# Side-chain swaps in a minibinder against a Coprobacter peptidase

The site on this Coprobacter peptidase posed a problem of mixed chemistry. Its largely helical surface set methionine, leucine and proline side chains among arginines, lysines and carboxylates, so a binder had to cover greasy patches without stranding the neighbouring charges away from water. All structures and binding effects described here were computed, not measured.

Target sequence: MDAQIREIKRQFRMAMNGIVSTSMREKGMDYKINFGLTLPLIKRIAERYSPNAELAELLWKENIRESKILATLLYPAQELTPEIMQHWADTIVYREIADMCCMNLFDKVPFALDKALKWISSDNEMLRYTGFQLIARLAMTQNVFTAEVPICIMDIINTNAGSFSTTTLHAAINCVKRILQIDRPTALTIKTAIESWKNHSPLNKSIAEDIMDEFCFLYSEPIV

Starting binder, 63 residues: MFEFEDKEEAKRALVEWVNRNWGPATSSVVSIEVESLDDEEFEELFKQQTGGSESFEDFKERR

Folding the sequences together gives this model.
Amino acid sequence: MDAQIREIKRQFRMAMNGIVSTSMREKGMDYKINFGLTLPLIKRIAERYSPNAELAELLWKENIRESKILATLLYPAQELTPEIMQHWADTIVYREIADMCCMNLFDKVPFALDKALKWISSDNEMLRYTGFQLIARLAMTQNVFTAEVPICIMDIINTNAGSFSTTTLHAAINCVKRILQIDRPTALTIKTAIESWKNHSPLNKSIAEDIMDEFCFLYSEPIV
Amino acid sequence: MFEFEDKEEAKRALVEWVNRNWGPATSSVVSIEVESLDDEEFEELFKQQTGGSESFEDFKERR
């Protein structure tokens, strides 16, 4: 396993792009080590290896941007447990890595929605962000939620939006917009849930207006 | 397999789509990367991010 890690790191060094890594740092992406590999190139490196949980765990432990992204591509989803998923989520530092986990790995397990719902209810800002990103991913992949799920999500947002960072609030609103797109009955559930938000806070009123604008756009209804 | 008649418009459309669907973290990465990709690499990124849109026009229509 050590030889594979050394070879993977050699491939990162050989493909390093200092212009890309510098540009990322200038935008506030302060990874300890960032080789500036593009996502297509990281995927091509992943294709040289069979999925392997041990290899992926070793890659995840490296404090290297590309190693963590590669780990999300190489972990066999059928071997991912709720406990391992939680451990990875608890160690996410960068929102790009949260997005890669949701796109490449976390969306492929049957307990994904249950985990995400717990994460958006937590006090941990990165778990809140990751949970909303995961739910948005699940909604985009045509998953049919039971009627209770949109209600639960809206209750969590209504209660906690004032404590979300700007980035998490954006992820929450985006998550709702993806759920609106599932079908009209789901969108109507959300519309009903937000009818009282104008009485809760100026922030929640503003969120409800944004959601209603999207609803009217999607279903060709006049703004009220 | 995708045809992009205006590369700069396609790059901008992808960054905007990523920002709308994933947010500023991933869209910032994508906005930096698209300036260093050749056509084949851009198509691979496009498919990875959008889930396999067959064309730029089909991609723009999906919302």
């Amino acid at each position: 396993m050590d030889a594979q890690i050394r070879e993977i790191k050699r491939q990162f060094r050989m493909a390093m792009n200092g212009i890309v890594s510098t540009s990322m740092r200038e935008k506030g992406m302060d990874y300890k080590i960032n080789f500036g590999l593009t996502l297509p190139l990281i995927k091509r490196i992943a294709e040289r290896y069979s999925p392997n949980a041990e290899l992926a765990e070793l890659l995840w432990k490296e404090n290297i941007r590309e190693s963590k992204i590669l780990a999300t591509l190489l972990y066999p989803a059928q071997e991912l447990t709720p406990e391992i998923m939680q451990h990875w989520a608890d160690t996410i530092v960068y929102r790009e890595i949260a997005d890669m986990c949701c796109m490449n790995l976390f969306d492929k397990v049957p307990f994904a929605l249950d985990k995400a719902l717990k994460w958006i209810s937590s006090d941990n800002e990165m778990l809140r962000y990751t949970g909303f990103q995961l739910i948005a991913r699940l909604a985009m992949t045509q998953n049919v939620f039971t009627a209770e799920v949109p209600i639960c999500i809206m209750d969590i947002i209504n209660t906690n939006a004032g404590s979300f960072s700007t980035t998490t609030l954006h992820a929450a609103i985006n998550c709702v917009k993806r759920i609106l797109q599932i079908d009209r009955p789901t969108a109507l559930t959300i519309k009903t849930a937000i009818e009282s938000w104008k009485n809760h806070s100026p922030l929640n009123k503003s969120i409800a207006e944004d959601i209603m604008d999207e609803f009217c756009f999607l279903y060709s209804e006049p703004i009220v | 397999m995708f045809e992009f008649e205006d590369k700069e418009e396609a790059k901008r459309a992808l960054v905007e789509w990523v920002n709308r669907n994933w947010g500023p973290a991933t869209s910032s990465v994508v906005s930096i990367e698209v300036e260093s990709l050749d056509d084949e690499e851009f198509e691979e990124l496009f498919k990875q991010q959008t889930g396999g849109s067959e064309s730029f026009e089909d991609f723009k229509e999906r919302r």

In the starting model, binder helix 1 laid Trp22 against target Met103, Arg137 and their neighbours. Helix 2 placed Val29 and Ile32 around target Met24 and paired Glu33 with target Arg65, while helix 3 rested Leu45 on target Leu39 and Pro40. Each mutant was made from the best design so far, called the parent, and swaps always refer to binder residues.

## 1. Trp22Asp/Ile32Leu/Glu33His/Gln49Phe

Of the parent and this mutant, the better predicted binder was the parent. Asp22 gave up the indole's broad packing and put a negative charge near target Asp99. His33 lost the salt bridge to target Arg65, and Leu32 lost target Met24 and Lys27. Phe49 gained contact with target Leu39, Met100 and Met103, but any benefit was apparently outweighed.

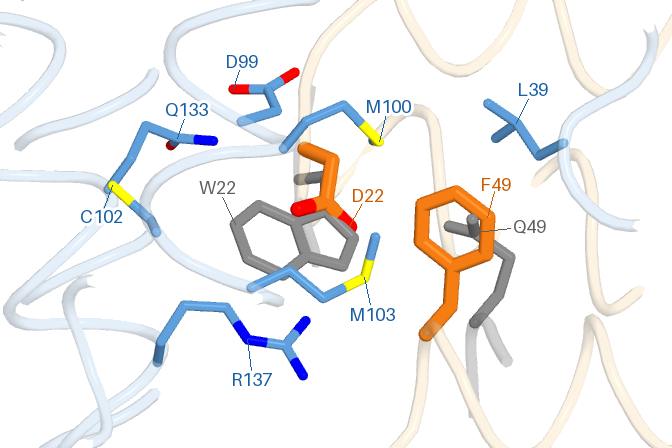
Trp22Asp and Gln49Phe near target Leu39, Asp99 and Met103, with old side chains gray, new ones orange and target residues blue. Here and below, any dashes link polar atoms that lie close in one sampled model; the text follows the consensus of the predictions, so the two can differ.

## 2. Glu54Met

Carrying Glu54Met, the design was predicted to bind much like the parent, which was kept. Neither side chain at this loop position made lasting contact with the target.

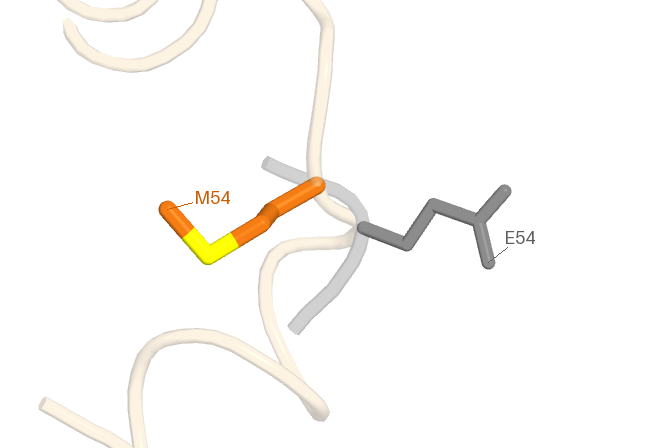
Glu54Met, with no target residue close enough to draw.

## 3. Glu41Trp

When Glu41Trp was introduced, modelled binding was essentially unchanged, and the swap was not kept. Glu41 had only grazed target Pro40, whereas the indole lay against target Pro40, Leu41 and Arg44. Losses elsewhere, including the salt bridge from binder Glu33 to target Arg65, may have offset the added packing.

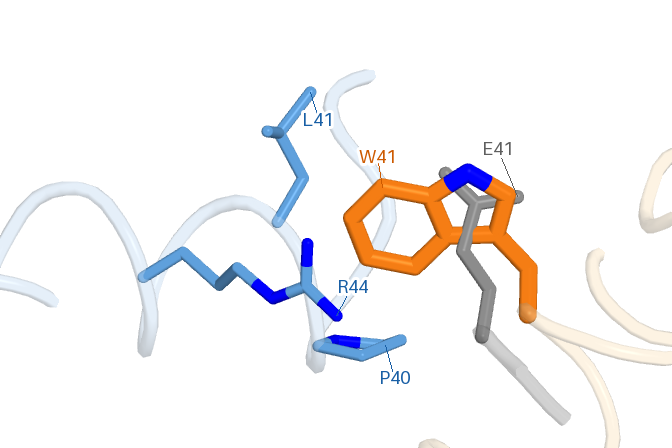
Glu41Trp beside target Pro40, Leu41 and Arg44.

## 4. Asn19Gln/Glu33Arg

With Asn19Gln/Glu33Arg in place, predicted binding fell sharply, and the binder could not be placed reliably. Asn19 had been marginal, but Glu33 had accepted a hydrogen bond from the backbone of target Leu39 and paired with target Arg65. Arginine can do neither, making the charge reversal the likelier cause, although it was not tested alone.

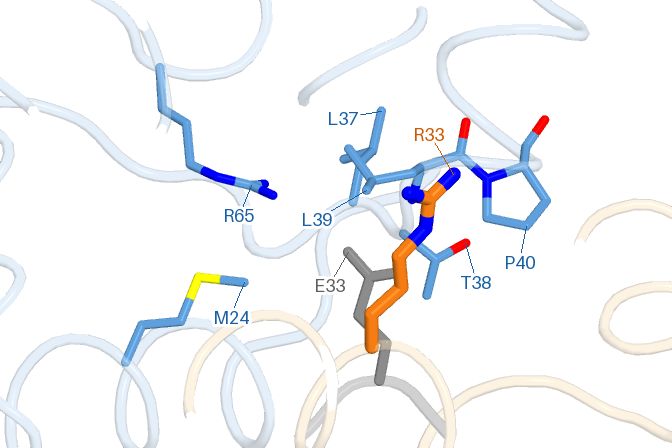
Glu33Arg laid onto the parent's pose, near target Thr38, Leu39 and Arg65.

## 5. Asn21Gly/Trp22Phe/Ala25Met/Glu33Asn

Between this mutant and the parent, the prediction favored the parent by far, and no dependable complex emerged. In the parent, Asn21 had hydrogen-bonded to target Arg178, and Ala25 had sat against target Arg95. Flexibility at 21, a smaller ring at 22, bulk at 25 and the missing charge at 33 could each have contributed.

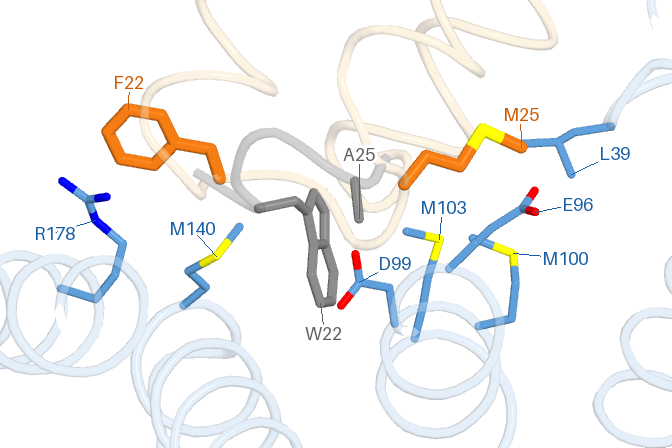
Trp22Phe and Ala25Met laid onto the parent's pose, near target Glu96, Asp99 and Met103.

## 6. Val29Lys/Leu37Arg

Carrying Val29Lys/Leu37Arg, the design was expected to be a far weaker binder, and its position on the target was uncertain. Val29 had nestled against target Met24, Met29 and Glu96, and binder Leu37 against target Thr38. Long, charged side chains plausibly suited these packed positions poorly, even with an acidic target residue nearby.

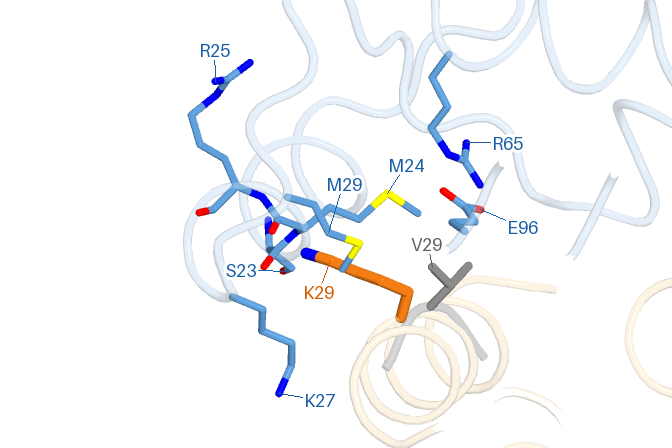
Val29Lys laid onto the parent's pose, near target Met24, Met29 and Glu96.

## 7. Gln49Tyr

When Gln49Tyr was introduced, predicted binding improved, and the mutant became the parent. Glutamine had scarcely reached target Leu39 and Met103, whereas tyrosine packed against both. Binder Gln48 also gained a hydrogen bond to target Lys43. Covering the hydrophobic patch with a ring probably outweighed the losses elsewhere, such as the backbone hydrogen bond from binder Arg20 to target Arg178.

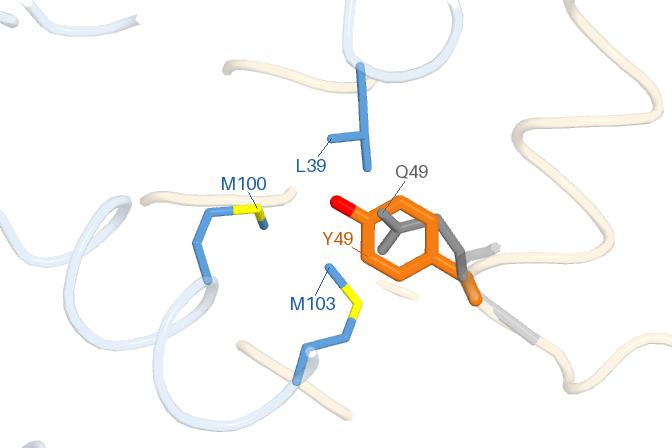
Gln49Tyr beside target Leu39, Met100 and Met103.

## 8. Thr26Ser/Ser28Ala

With Thr26Ser/Ser28Ala in place, computed binding rose, and both swaps were carried forward. Ser26 preserved the hydrogen bond to target Asp99, and Ala28, like the serine before it, only brushed target Lys27 and Met29. These local contacts did not explain the gain. The binder may have seated better overall, since its Tyr49 now reached target Met100 and its Glu33 regained the salt bridge to target Arg65.

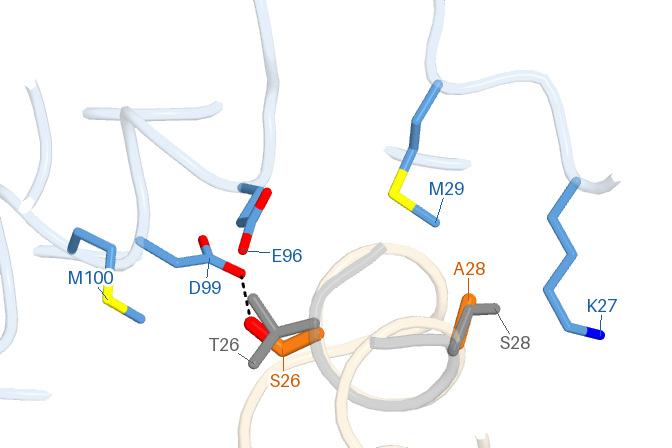
Thr26Ser and Ser28Ala near target Lys27, Met29 and Asp99.

## 9. Leu45Asn

Of the parent and the Leu45Asn mutant, the parent was modelled as the better binder. Leucine had spanned target Leu39 and Pro40, but asparagine held only Pro40, and binder Glu33 lost its salt bridge. A polar amide was probably a poor cover for this nonpolar surface.

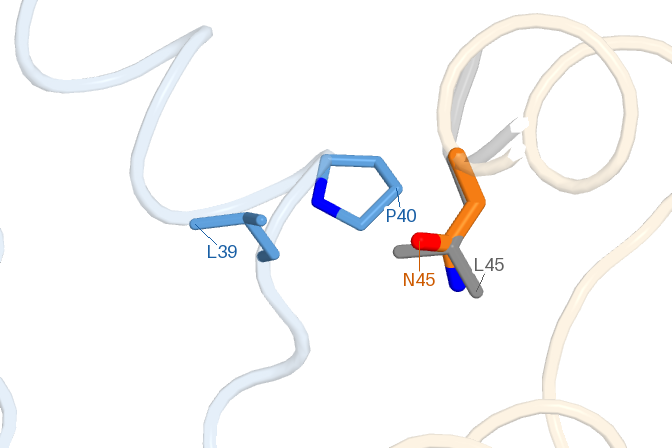
Leu45Asn beside target Leu39 and Pro40.

## 10. Ser26Leu/Ile32Leu/Gln48Glu/Tyr49Phe

Carrying these swaps, the design was predicted to bind more weakly than the parent. Leu26 replaced the hydrogen bond to target Asp99 with nonpolar contact, Leu32 lost target Val20, and Phe49 retained only target Met103. Glu48 formed a salt bridge with target Lys43, which apparently did not compensate. The loss could not be assigned to any one swap.

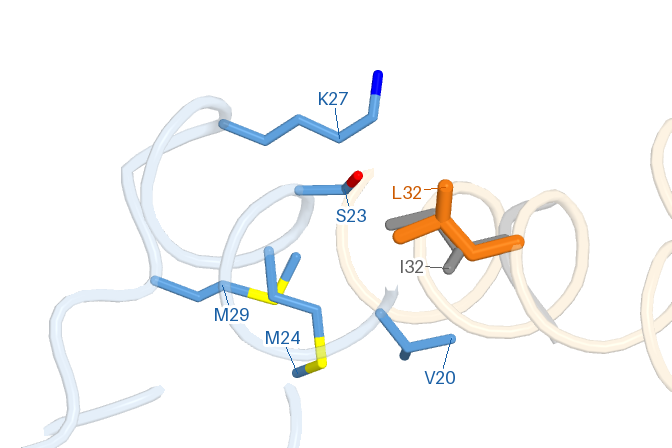
Ile32Leu near target Val20, Ser23, Met24 and Lys27.

## 11. Tyr49Lys

When Tyr49Lys was introduced, modelled binding weakened. Lysine merely skimmed target Leu39, Met100 and Met103, where tyrosine had packed, and binder Glu33 lost its salt bridge. A flexible chain with a charged tip seemed unable to replace the ring's broad face.

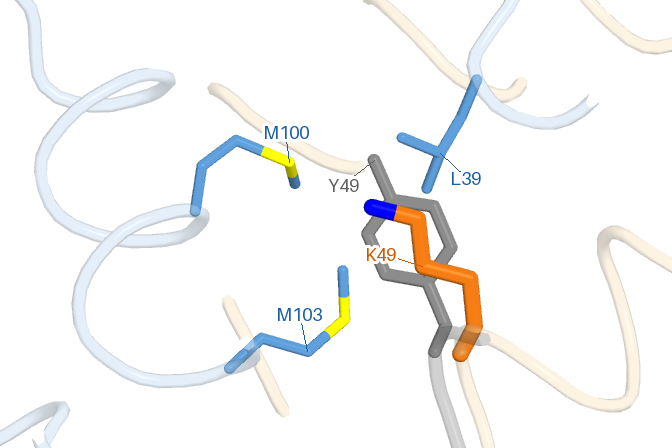
Tyr49Lys beside target Leu39, Met100 and Met103.

## 12. Asn21Ser/Ser26Asp/Glu33Ile/Gln48Glu

With these swaps in place, predicted binding dropped steeply, leaving no trustworthy bound arrangement. Judging from the parent, Asp26 would have faced the like charge of target Asp99, Ile33 could not have paired with target Arg65, and Ser21 might have fallen short of target Arg178. Their effects could not be separated from that of Glu48, whose predecessor had lain against target Leu39 and Lys43.

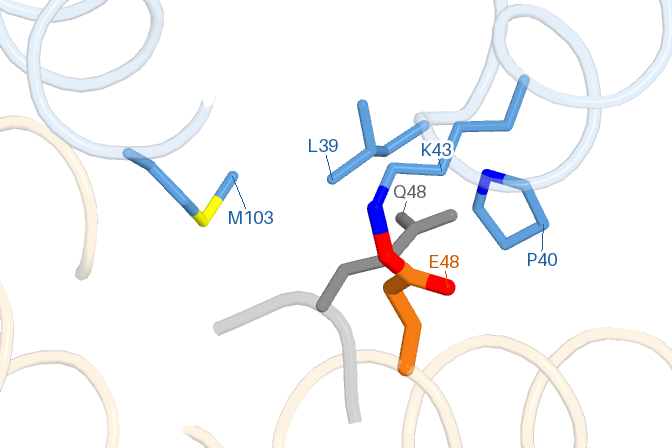
Gln48Glu laid onto the parent's pose, near target Leu39, Lys43 and Met103.

## 13. Glu41Phe/Leu45Met/Tyr49Phe/Thr50Trp

Between the parent and this mutant, the stronger computed binder was the parent. Phe41 gave up the salt bridge that Glu41 had by then formed with target Arg44, Met45 lost target Leu39, and Trp50 made only glancing contact despite its size. Phe49 still covered the same patch as tyrosine, which suggested that the cost lay elsewhere, perhaps partly in binder Glu33 approaching target Glu96.

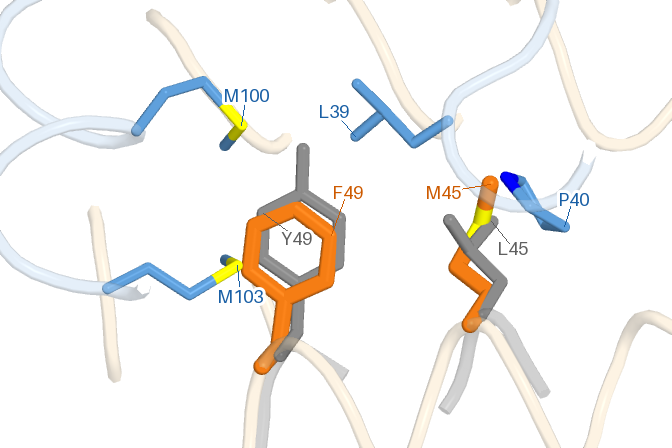
Tyr49Phe and Leu45Met near target Leu39, Pro40, Met100 and Met103.

## 14. Tyr49Asp

Carrying Tyr49Asp, the design was expected to bind far more weakly than the parent. Aspartate made no persistent contact, abandoning target Leu39, Met100 and Met103. Short and strongly hydrated, it was probably even less able than lysine to cover this patch.

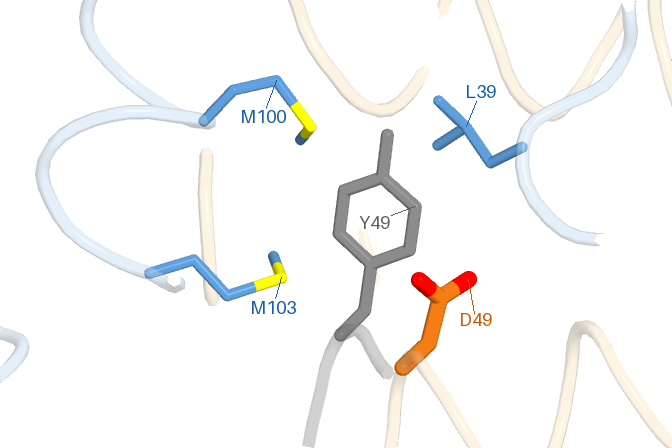
Tyr49Asp with target Leu39, Met100 and Met103.

## 15. Ile32Met/Glu33Leu/Leu37Phe/Leu45Gln

When these swaps were introduced, predicted binding was greatly weakened. Leu33 touched target Val20 and Thr38 but lost glutamate's salt bridge and hydrogen bond. Met32 lost target Val20, Gln45 lost target Leu39, and Phe37 simply stayed on target Thr38. The mutant had put a nonpolar group at a polar site and a polar group at a nonpolar one, and either may have been costly.

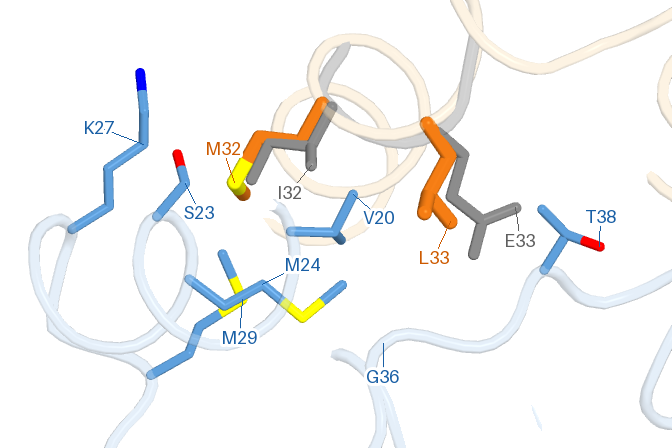
Ile32Met and Glu33Leu near target Val20, Met24, Lys27 and Thr38.

## 16. Arg20Lys/Ser36Val/Glu40Asp/Gln48Met

With these swaps in place, modelled binding rose, and the mutant became the parent. Val36 settled against target Val20, which serine had hardly reached. Met48 kept glutamine's contacts with target Leu39 and Lys43, added target Met103, and hydrogen-bonded through its backbone to target Arg137. Lys20 stayed marginal and Asp40 made no stable contact, so the added hydrophobic packing was the likeliest explanation, although no swap was isolated.

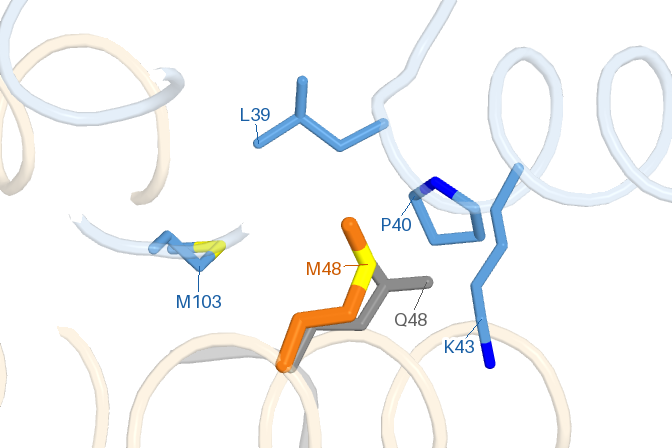
Gln48Met near target Leu39, Pro40, Lys43 and Met103.

## 17. Val29Thr/Glu33Ile/Glu41Pro/Thr50Val

Of the parent and this mutant, the better predicted binder was the parent. Thr29 gained a hydrogen bond to target Glu96 but left target Met29. Ile33 kept its packing without the polar bonds, Pro41 lost the salt bridge to target Arg44, and Val50 lost threonine's faint contacts. Binder Glu44 also parted from target Lys43, so lost charge pairing plausibly contributed.

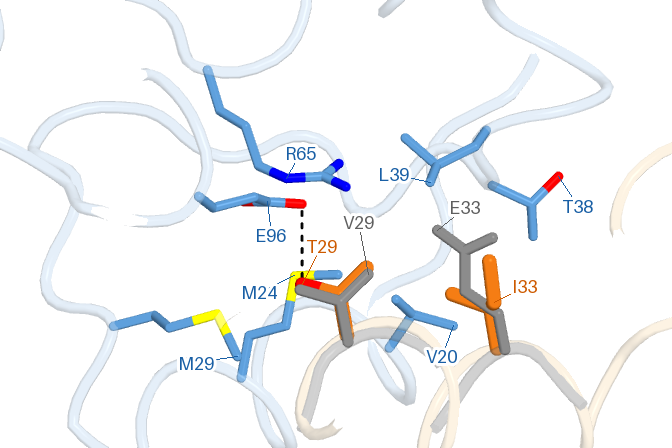
Glu33Ile and Val29Thr near target Met29, Leu39, Arg65 and Glu96.

## The resulting design

The best design was mutant 16, which combined Arg20Lys/Thr26Ser/Ser28Ala/Ser36Val/Glu40Asp/Gln48Met/Gln49Tyr. It was predicted to bind far better than the starting design, with a confidently modelled interface.

Final sequence: MFEFEDKEEAKRALVEWVNKNWGPASSAVVSIEVEVLDDDEFEELFKMYTGGSESFEDFKERR

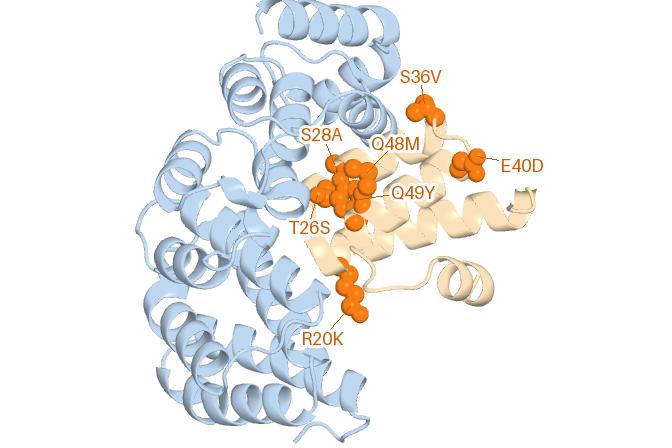
The whole final complex, with the target pale blue, the binder pale orange and side chains that differ from the start as orange spheres.

## What the predictions favored

The clearest preference was for nonpolar cover over target Leu39, Pro40, Met100 and Met103. Single swaps favored tyrosine at binder position 49 over glutamine, lysine and especially aspartate, and leucine at 45 over asparagine. Phenylalanine at 49 was never tested alone. Binder Met48 extended this cover, and Val36 joined Val29 and Ile32 on the patch around target Val20, Met24 and Met29.

Evidence elsewhere came mostly from combined swaps and was less direct. The favored designs kept binder Trp22 against target Met103 and Arg137, Asn21 beside target Arg178, and a small hydroxyl side chain at 26 for target Asp99. They also kept Glu33 for target Arg65 and the Leu39 backbone, and every mutant that replaced it fared worse. Binder Glu41 and Glu44 paired with target Arg44 and Lys43, although position 41 had tolerated tryptophan in the starting design.

The predictions disfavored charged or polar replacements at binder positions 29, 45 and 49, carboxylates facing target Asp99, and trading the polar bonds of Glu33 for packing alone. Added hydrophobicity away from the interface, at binder position 54, brought no predicted gain.